The target was a MarR family protein from Natrinema: MSKKSEAESAASSTEEPRPLPEQRFHRLSDLSPSAKFVYKVLCDEGALTQDAITDRTLLPKRTVRYALAKLDQADLVEQRPCIRDARTQYYSPRPIERPDTE

The starting binder was an antibody Fv: VH: QVQLVQSGAEVKKPGSSVKVSCKASGYTFTRYYINWVRQAPGQGLEWMGRVHPNAGVTDYAEKFKKRVTITADKSTSTAYMELSSLRSEDTAVYYCARLSRYLYGLDYWGQGTLVTVSS VL: EIVLTQSPDFQSVTPKEKVTITCSANSAIYSLYWYQQKPDQSPKLWVHGVSNLASGVPSRFSGSGSGTDFTLTINSLEAEDAATYYCHHYSSSSSTFGGGTKVEIK

Predicted starting complex, target first:
Amino acid sequence: MSKKSEAESAASSTEEPRPLPEQRFHRLSDLSPSAKFVYKVLCDEGALTQDAITDRTLLPKRTVRYALAKLDQADLVEQRPCIRDARTQYYSPRPIERPDTE
Amino acid sequence: QVQLVQSGAEVKKPGSSVKVSCKASGYTFTRYYINWVRQAPGQGLEWMGRVHPNAGVTDYAEKFKKRVTITADKSTSTAYMELSSLRSEDTAVYYCARLSRYLYGLDYWGQGTLVTVSS
Amino acid sequence: EIVLTQSPDFQSVTPKEKVTITCSANSAIYSLYWYQQKPDQSPKLWVHGVSNLASGVPSRFSGSGSGTDFTLTINSLEAEDAATYYCHHYSSSSSTFGGGTKVEIK
Repeated sequence: MSKKSEAESAASSTEEPRPLPEQRFHRLSDLSPSAKFVYKVLCDEGALTQDAITDRTLLPKRTVRYALAKLDQADLVEQRPCIRDARTQYYSPRPIERPDTE
Repeated sequence: QVQLVQSGAEVKKPGSSVKVSCKASGYTFTRYYINWVRQAPGQGLEWMGRVHPNAGVTDYAEKFKKRVTITADKSTSTAYMELSSLRSEDTAVYYCARLSRYLYGLDYWGQGTLVTVSS
Repeated sequence: EIVLTQSPDFQSVTPKEKVTITCSANSAIYSLYWYQQKPDQSPKLWVHGVSNLASGVPSRFSGSGSGTDFTLTINSLEAEDAATYYCHHYSSSSSTFGGGTKVEIK
């Protein structure tokens, strides 16, 4: 077990706790139709780059960039760098859950 | 420990511009919107706009949209707010604040930057 | 656009008495935030998500409300609670503050 791996794990534990799936549902409901569409595509297809999302959605590049920023703030996506090229980012959806209440 | 440290006070003439900086530390700068809020002497808080530092995406309050530019420099973990065509009513303390991803409130604020506009 | 109206603008209250601050939105909103600001200081997040106290906020504070009407309550005013309180609403494209309520010790 490398010392680098342990140090990186410890550093990552300083982030805020994550919102609950029900809280993410409410945040998504406040977003634009294009942001909801990007989220749906990620749910259907899994991890995608921004360029792949653009290709799948046929939205303008700047619309996808705006949508991903809003989804990221809402904690609706997870962003991970590509191992081969750290400038390339993959986005994966985080789960939502409808509230049980009416 | 999260900190937002702003540039020092400025005195400006009407018609000029001001650019206030906000240096972030103690967290992953690119993951959090930075908001700008001002407060005129004896008045309430007024939201001006925000920037997503990774994407460069902005939202501006309609009142300021034509005169404000908010940017972020990822390499220095610093956000900027530039207000142009200054008037005496732009005299205020300008704050930067981080938007919490969990709480969705403005959880950390800079110390404020007094900008005085006088002839 | 959401407009938040706070009431009252100013309150002078005897120590240990109850303080009630209201914030009304011009249309229904899901969540509301409160900030405390003392003179010459930056605002501090005080209540989030309508009713959840931020870290370090004394239990004498409470937030409540839904729809268009929200309340911040101090059930027994202490000297250190003298401050100005602002309500705040965040949306995906915008943000707005109420006008503020200044609370003083009588």

The site combined a target loop around E16, a stretch around R27 and D30, and a helix bearing R65, Y66, A69, K70, D72 and Q73, with D75 just beyond it. Binder residues are marked VH or VL here and numbered sequentially along each chain, not by an antibody scheme; unmarked residues belong to the target. Every structure, and every gain, loss or lack of effect, was computed rather than measured.

The first design changed G to Y at position 105 of VH, in CDR-H3, where the glycine had no lasting contact with the target. Per the model, this edit probably lowered affinity greatly relative to the start. The variant could not be placed reliably on the target. The loop may have needed glycine's small size or backbone freedom.

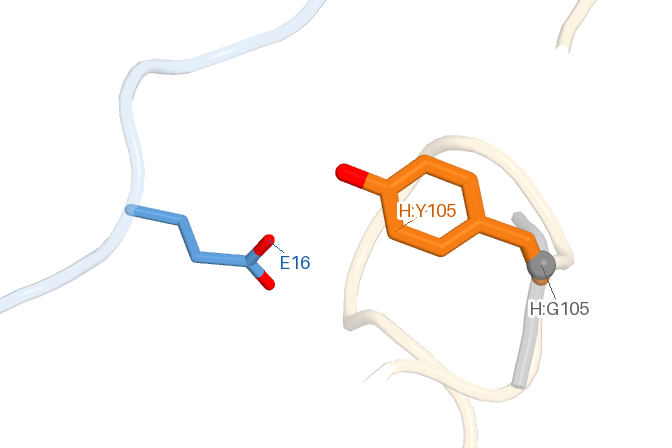
VH G to Y at position 105, overlaid on the earlier pose near E16, with the old side chain gray, the new one orange and target residues blue. Each close-up shows one of several predicted models, with close polar atoms joined by dashes; the text follows the consensus of the predictions, so the two can differ.

In CDR-H1, VH R31 formed a salt bridge with D72 and lay near the like-charged R94. The edit was R to Q at position 31. Against the starting design, this variant's predicted affinity was lower. The glutamine only grazed Q73, suggesting that the salt bridge had been worth more than any repulsion from R94 cost.

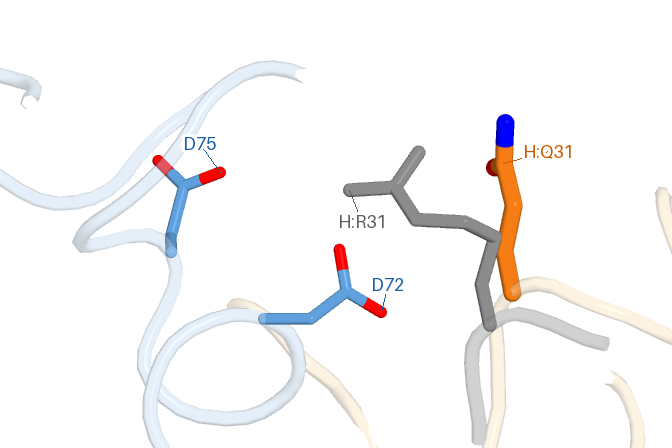
VH R to Q at position 31, with target D72 and D75.

Next came Y to L at position 30 of VL, in CDR-L1, where the tyrosine rested against H26. This change increased the binder's predicted affinity and was carried forward. The leucine made no steady target contact, and VH Y33 stopped packing against K70, so the contacts did not explain the gain.

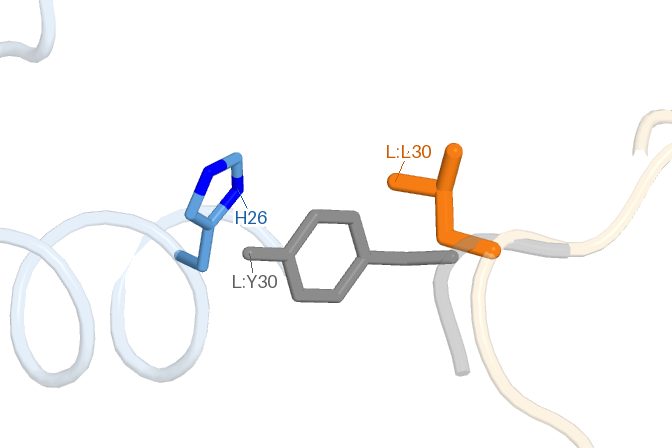
VL Y to L at position 30, with target H26.

In CDR-L3, VL S92 hydrogen-bonded to the backbone of D30 and, through its own backbone, to K70. The edit S to G at position 92 seemed, in the model, to hurt binding badly compared with the best design so far. Glycine merely brushed L31 and K70, and hydrogen bonds from VH to Y66, K70 and Q73 disappeared. The serine probably both anchored its loop and helped to seat the neighbouring chain.

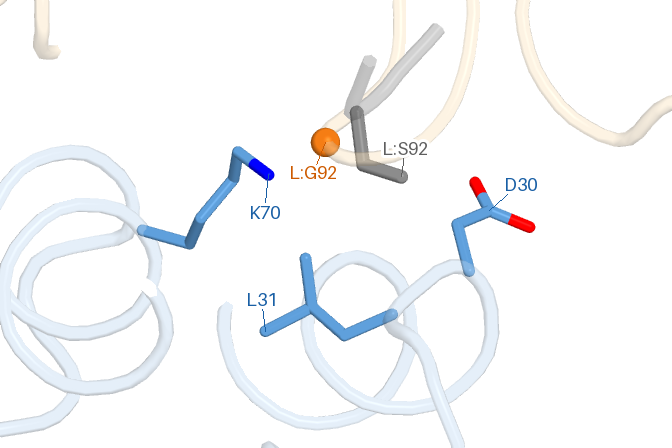
VL S to G at position 92, with target D30, L31 and K70.

Another design changed S to N at position 100 of VH, in CDR-H3. The serine hydrogen-bonded to E16 and used its backbone to bond to Q73. This variant's computed binding was far weaker than that of the best design so far. Asparagine kept the Q73 bond but lost the one to E16, as did the backbone of VH R101. The longer amide apparently could not reproduce the geometry of the short hydroxyl.

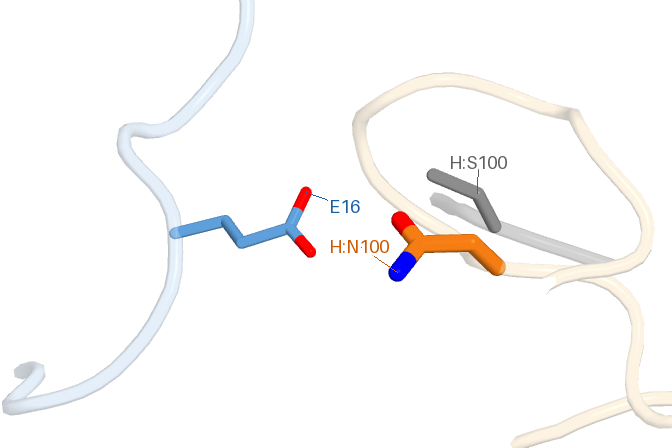
VH S to N at position 100, with target E16.

At the base of CDR-H3, VH R98 made only glancing contact with E16. Per the model, R to K at position 98 probably lowered affinity sharply. No dependable binding arrangement emerged. Since lysine kept the charge, the shape and hydrogen bonding of arginine may have mattered, perhaps in supporting the loop.

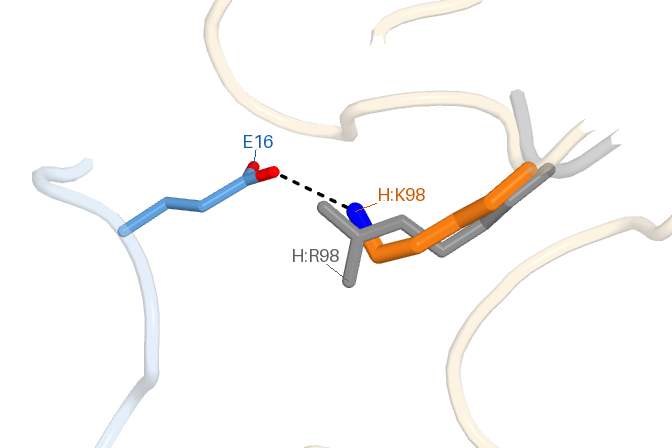
VH R to K at position 98, with target E16.

In CDR-H2, VH D59 formed a salt bridge with K70 and both packed against and hydrogen-bonded to Y66. The edit was D to R at position 59. Against the best design so far, predicted affinity was much lower. The complex was too uncertain for contacts to be read, but reversing the charge would plausibly have turned attraction to K70 into repulsion.

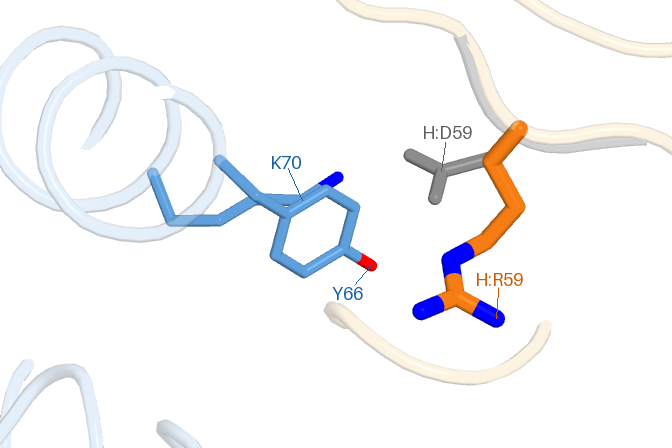
VH D to R at position 59, overlaid on the earlier pose with target Y66 and K70.

Also in CDR-H2, VH R50 held a positive charge close to K70. The change of R to K at position 50 left the binder's predicted affinity about the same and was not kept. Lysine likewise sat near K70, so the electrostatic situation had probably changed little.

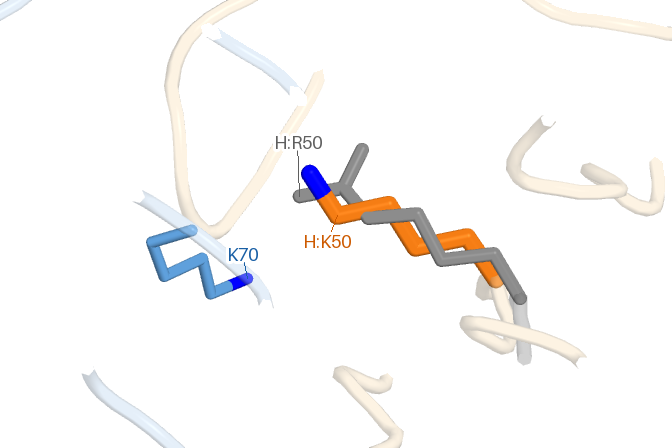
VH R to K at position 50, with target K70.

The next edit was S to G at position 93 of VL, where the CDR-L3 serine lightly touched Y66 and K70. It seemed to hurt modelled binding severely. The variant found no trustworthy placement on the target. Such faint contacts hardly accounted for the loss; glycine may instead have made the loop too flexible.

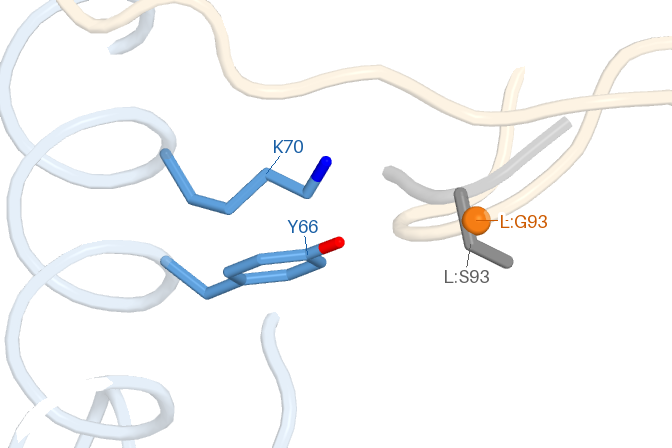
VL S to G at position 93, with target Y66 and K70.

VH D107, in CDR-H3, lay near E16, another negative residue. With D to W at position 107, computed binding was far weaker than that of the best design so far. The model could not settle on a complex. Any relief of repulsion was presumably outweighed by the bulky ring or by the loss of an aspartate that supported the loop's base.

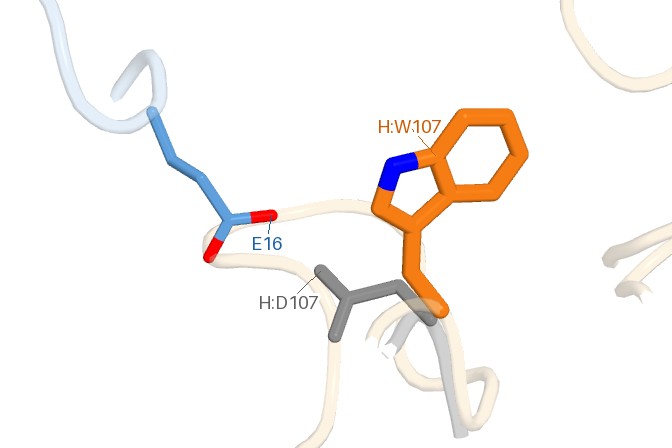
VH D to W at position 107, overlaid on the earlier pose with target E16.

In the same loop, VH L99 packed against Q73. Per the model, L to S at position 99 probably reduced affinity by a large margin. Serine scarcely reached Q73, and VH Y104 lost its hydrogen bond to that residue's backbone. Leucine's nonpolar bulk likely helped to fit the loop against the helix.

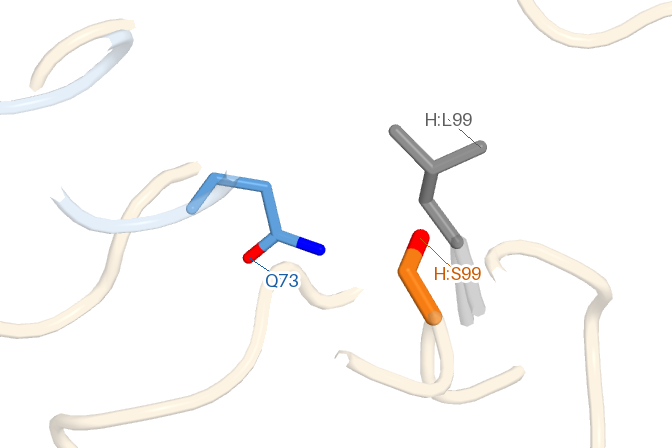
VH L to S at position 99, with target Q73.

Further along CDR-H3, VH L103 just grazed E16. The change of L to S at position 103 increased the binder's predicted affinity, and it joined VL L30 in the best design so far. The serine had no persistent target contact, so no new bond explained the gain. A small polar residue may simply have suited a spot near a charged side chain better than leucine did.

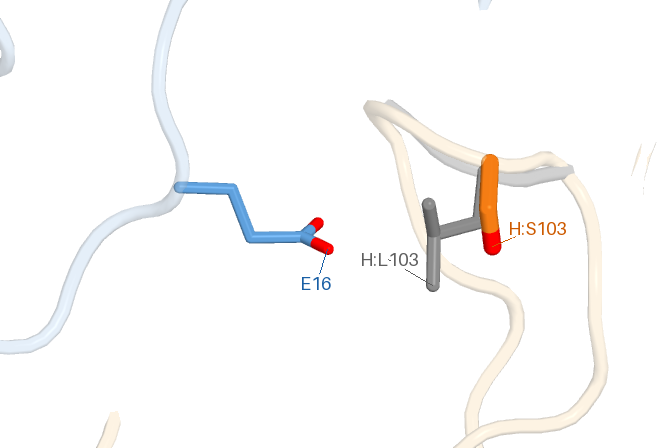
VH L to S at position 103, with target E16.

Back in CDR-H1, VH Y32 lay against E16 and hydrogen-bonded to it. The edit Y to I at position 32 seemed to hurt modelled binding greatly. Isoleucine only skimmed Q73, VH S100 lost its bond to Q73, and VH R101 no longer packed against D72. New contacts, including a salt bridge from VH R98 to E16, apparently could not replace the tyrosine's ring and hydroxyl.

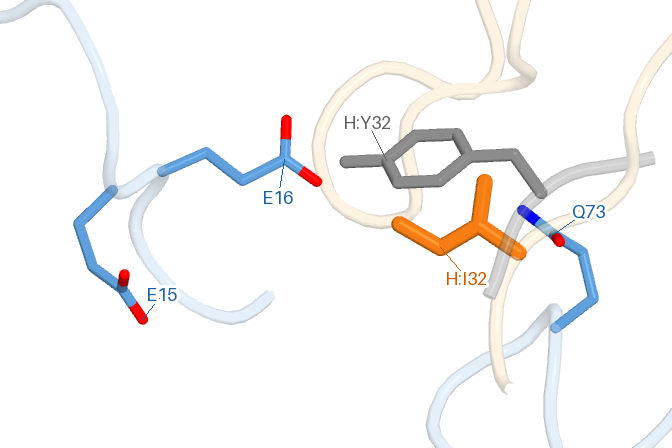
VH Y to I at position 32, with target E15, E16 and Q73.

VH V57, in CDR-H2, nestled against R65, Y66 and A69. The edit was V to A at position 57. Against the best design so far, this variant's predicted affinity was lower. Alanine reached only Y66, and the hydrogen bonds from VH Y33 to K70 and VH D59 to Y66 were lost. A lone methyl group was probably too small to cover this face of the helix.

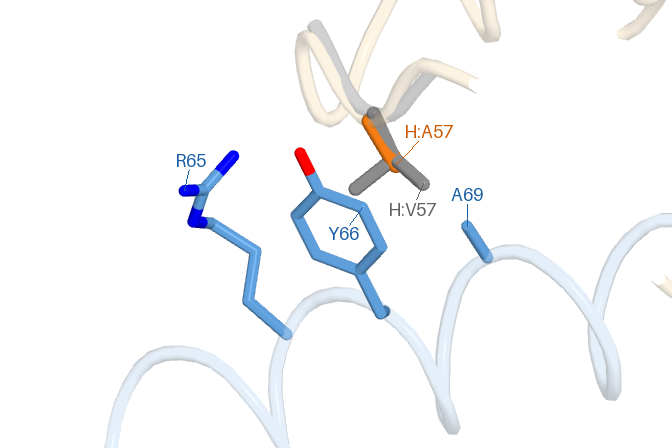
VH V to A at position 57, with target R65, Y66 and A69.

VH Y27, in CDR-H1, had no regular contact with the target. The change of Y to R at position 27 decreased the binder's predicted affinity. Arginine made no regular contact either, leaving the loss unexplained at the interface; the ring may have helped to shape the loop.

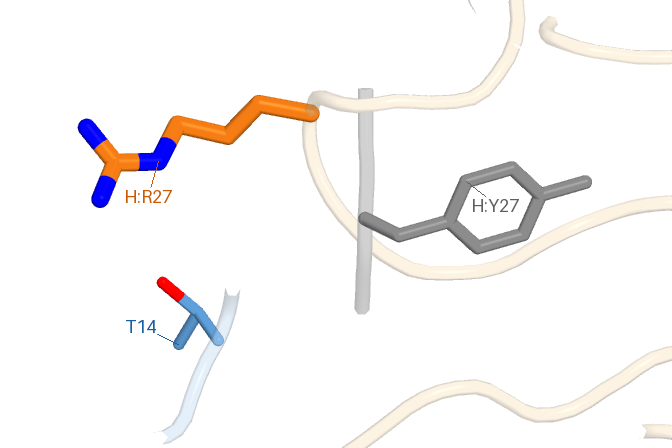
VH Y to R at position 27, with the old binder overlaid on the new pose near target T14.

Another edit in CDR-L3 was S to D at position 93 of VL, where the serine now just brushed Y66. It seemed to matter little for modelled binding and was not kept. Aspartate touched Y66 just as lightly. This fitted the idea that the earlier glycine had disturbed the backbone, rather than removed an essential hydroxyl.

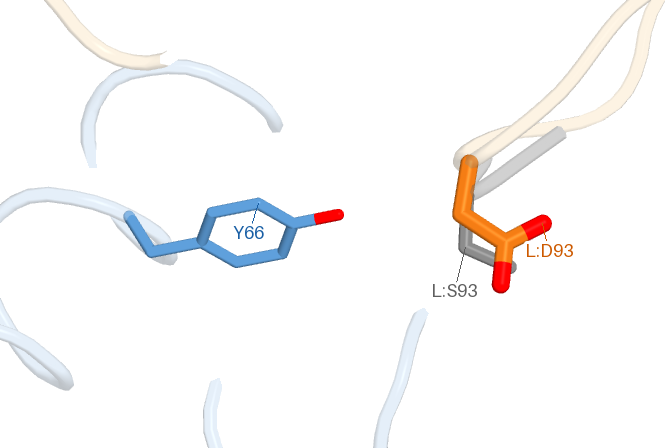
VL S to D at position 93, with target Y66.

The best design overall carried Y to L at position 30 of VL and L to S at position 103 of VH. It was predicted to bind far better than the start, with a confidently modelled interface.

Its sequence was: VH: QVQLVQSGAEVKKPGSSVKVSCKASGYTFTRYYINWVRQAPGQGLEWMGRVHPNAGVTDYAEKFKKRVTITADKSTSTAYMELSSLRSEDTAVYYCARLSRYSYGLDYWGQGTLVTVSS VL: EIVLTQSPDFQSVTPKEKVTITCSANSAILSLYWYQQKPDQSPKLWVHGVSNLASGVPSRFSGSGSGTDFTLTINSLEAEDAATYYCHHYSSSSSTFGGGTKVEIK

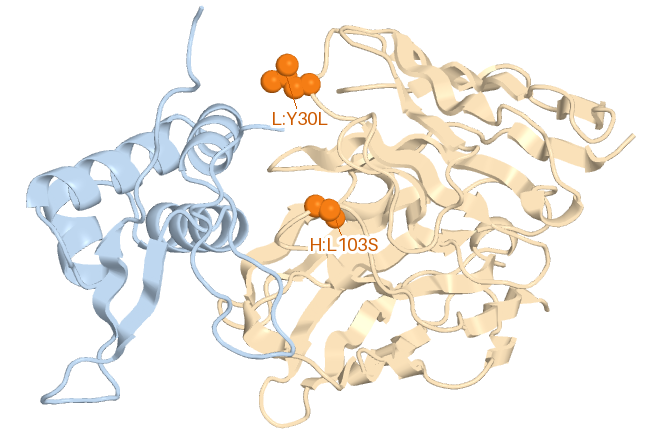
The whole final complex, with the target pale blue, the binder pale orange and the edited side chains, VL L30 and VH S103, as orange spheres.

For this target, the predictions favored a binder that matched the helix's charges: positive VH R31 at D72 and negative VH D59 at K70. They favored nonpolar bulk at VH V57 and VH L99 against that helix, the hydroxyl-bearing VH Y32 and VH S100 at E16, and serine at VL position 92 beside D30. VH Y33, VH H52, VH R101, VH Y102 and VH Y104 also carried the modelled interface, with VH R101 bridging to D72 and D75, although none of these was edited.

Both predicted gains came from smaller side chains at the margins, leucine at VL position 30 and serine at VH position 103, neither of which held a steady target contact. The predictions disfavored breaking the salt bridges, shrinking the residues packed against the helix, and putting glycine at VL position 92 or 93. They also disfavored large aromatic rings at VH positions 105 and 107, and favored keeping VH Y27 and VH R98, so having little contact with the target did not by itself make a position safe to edit.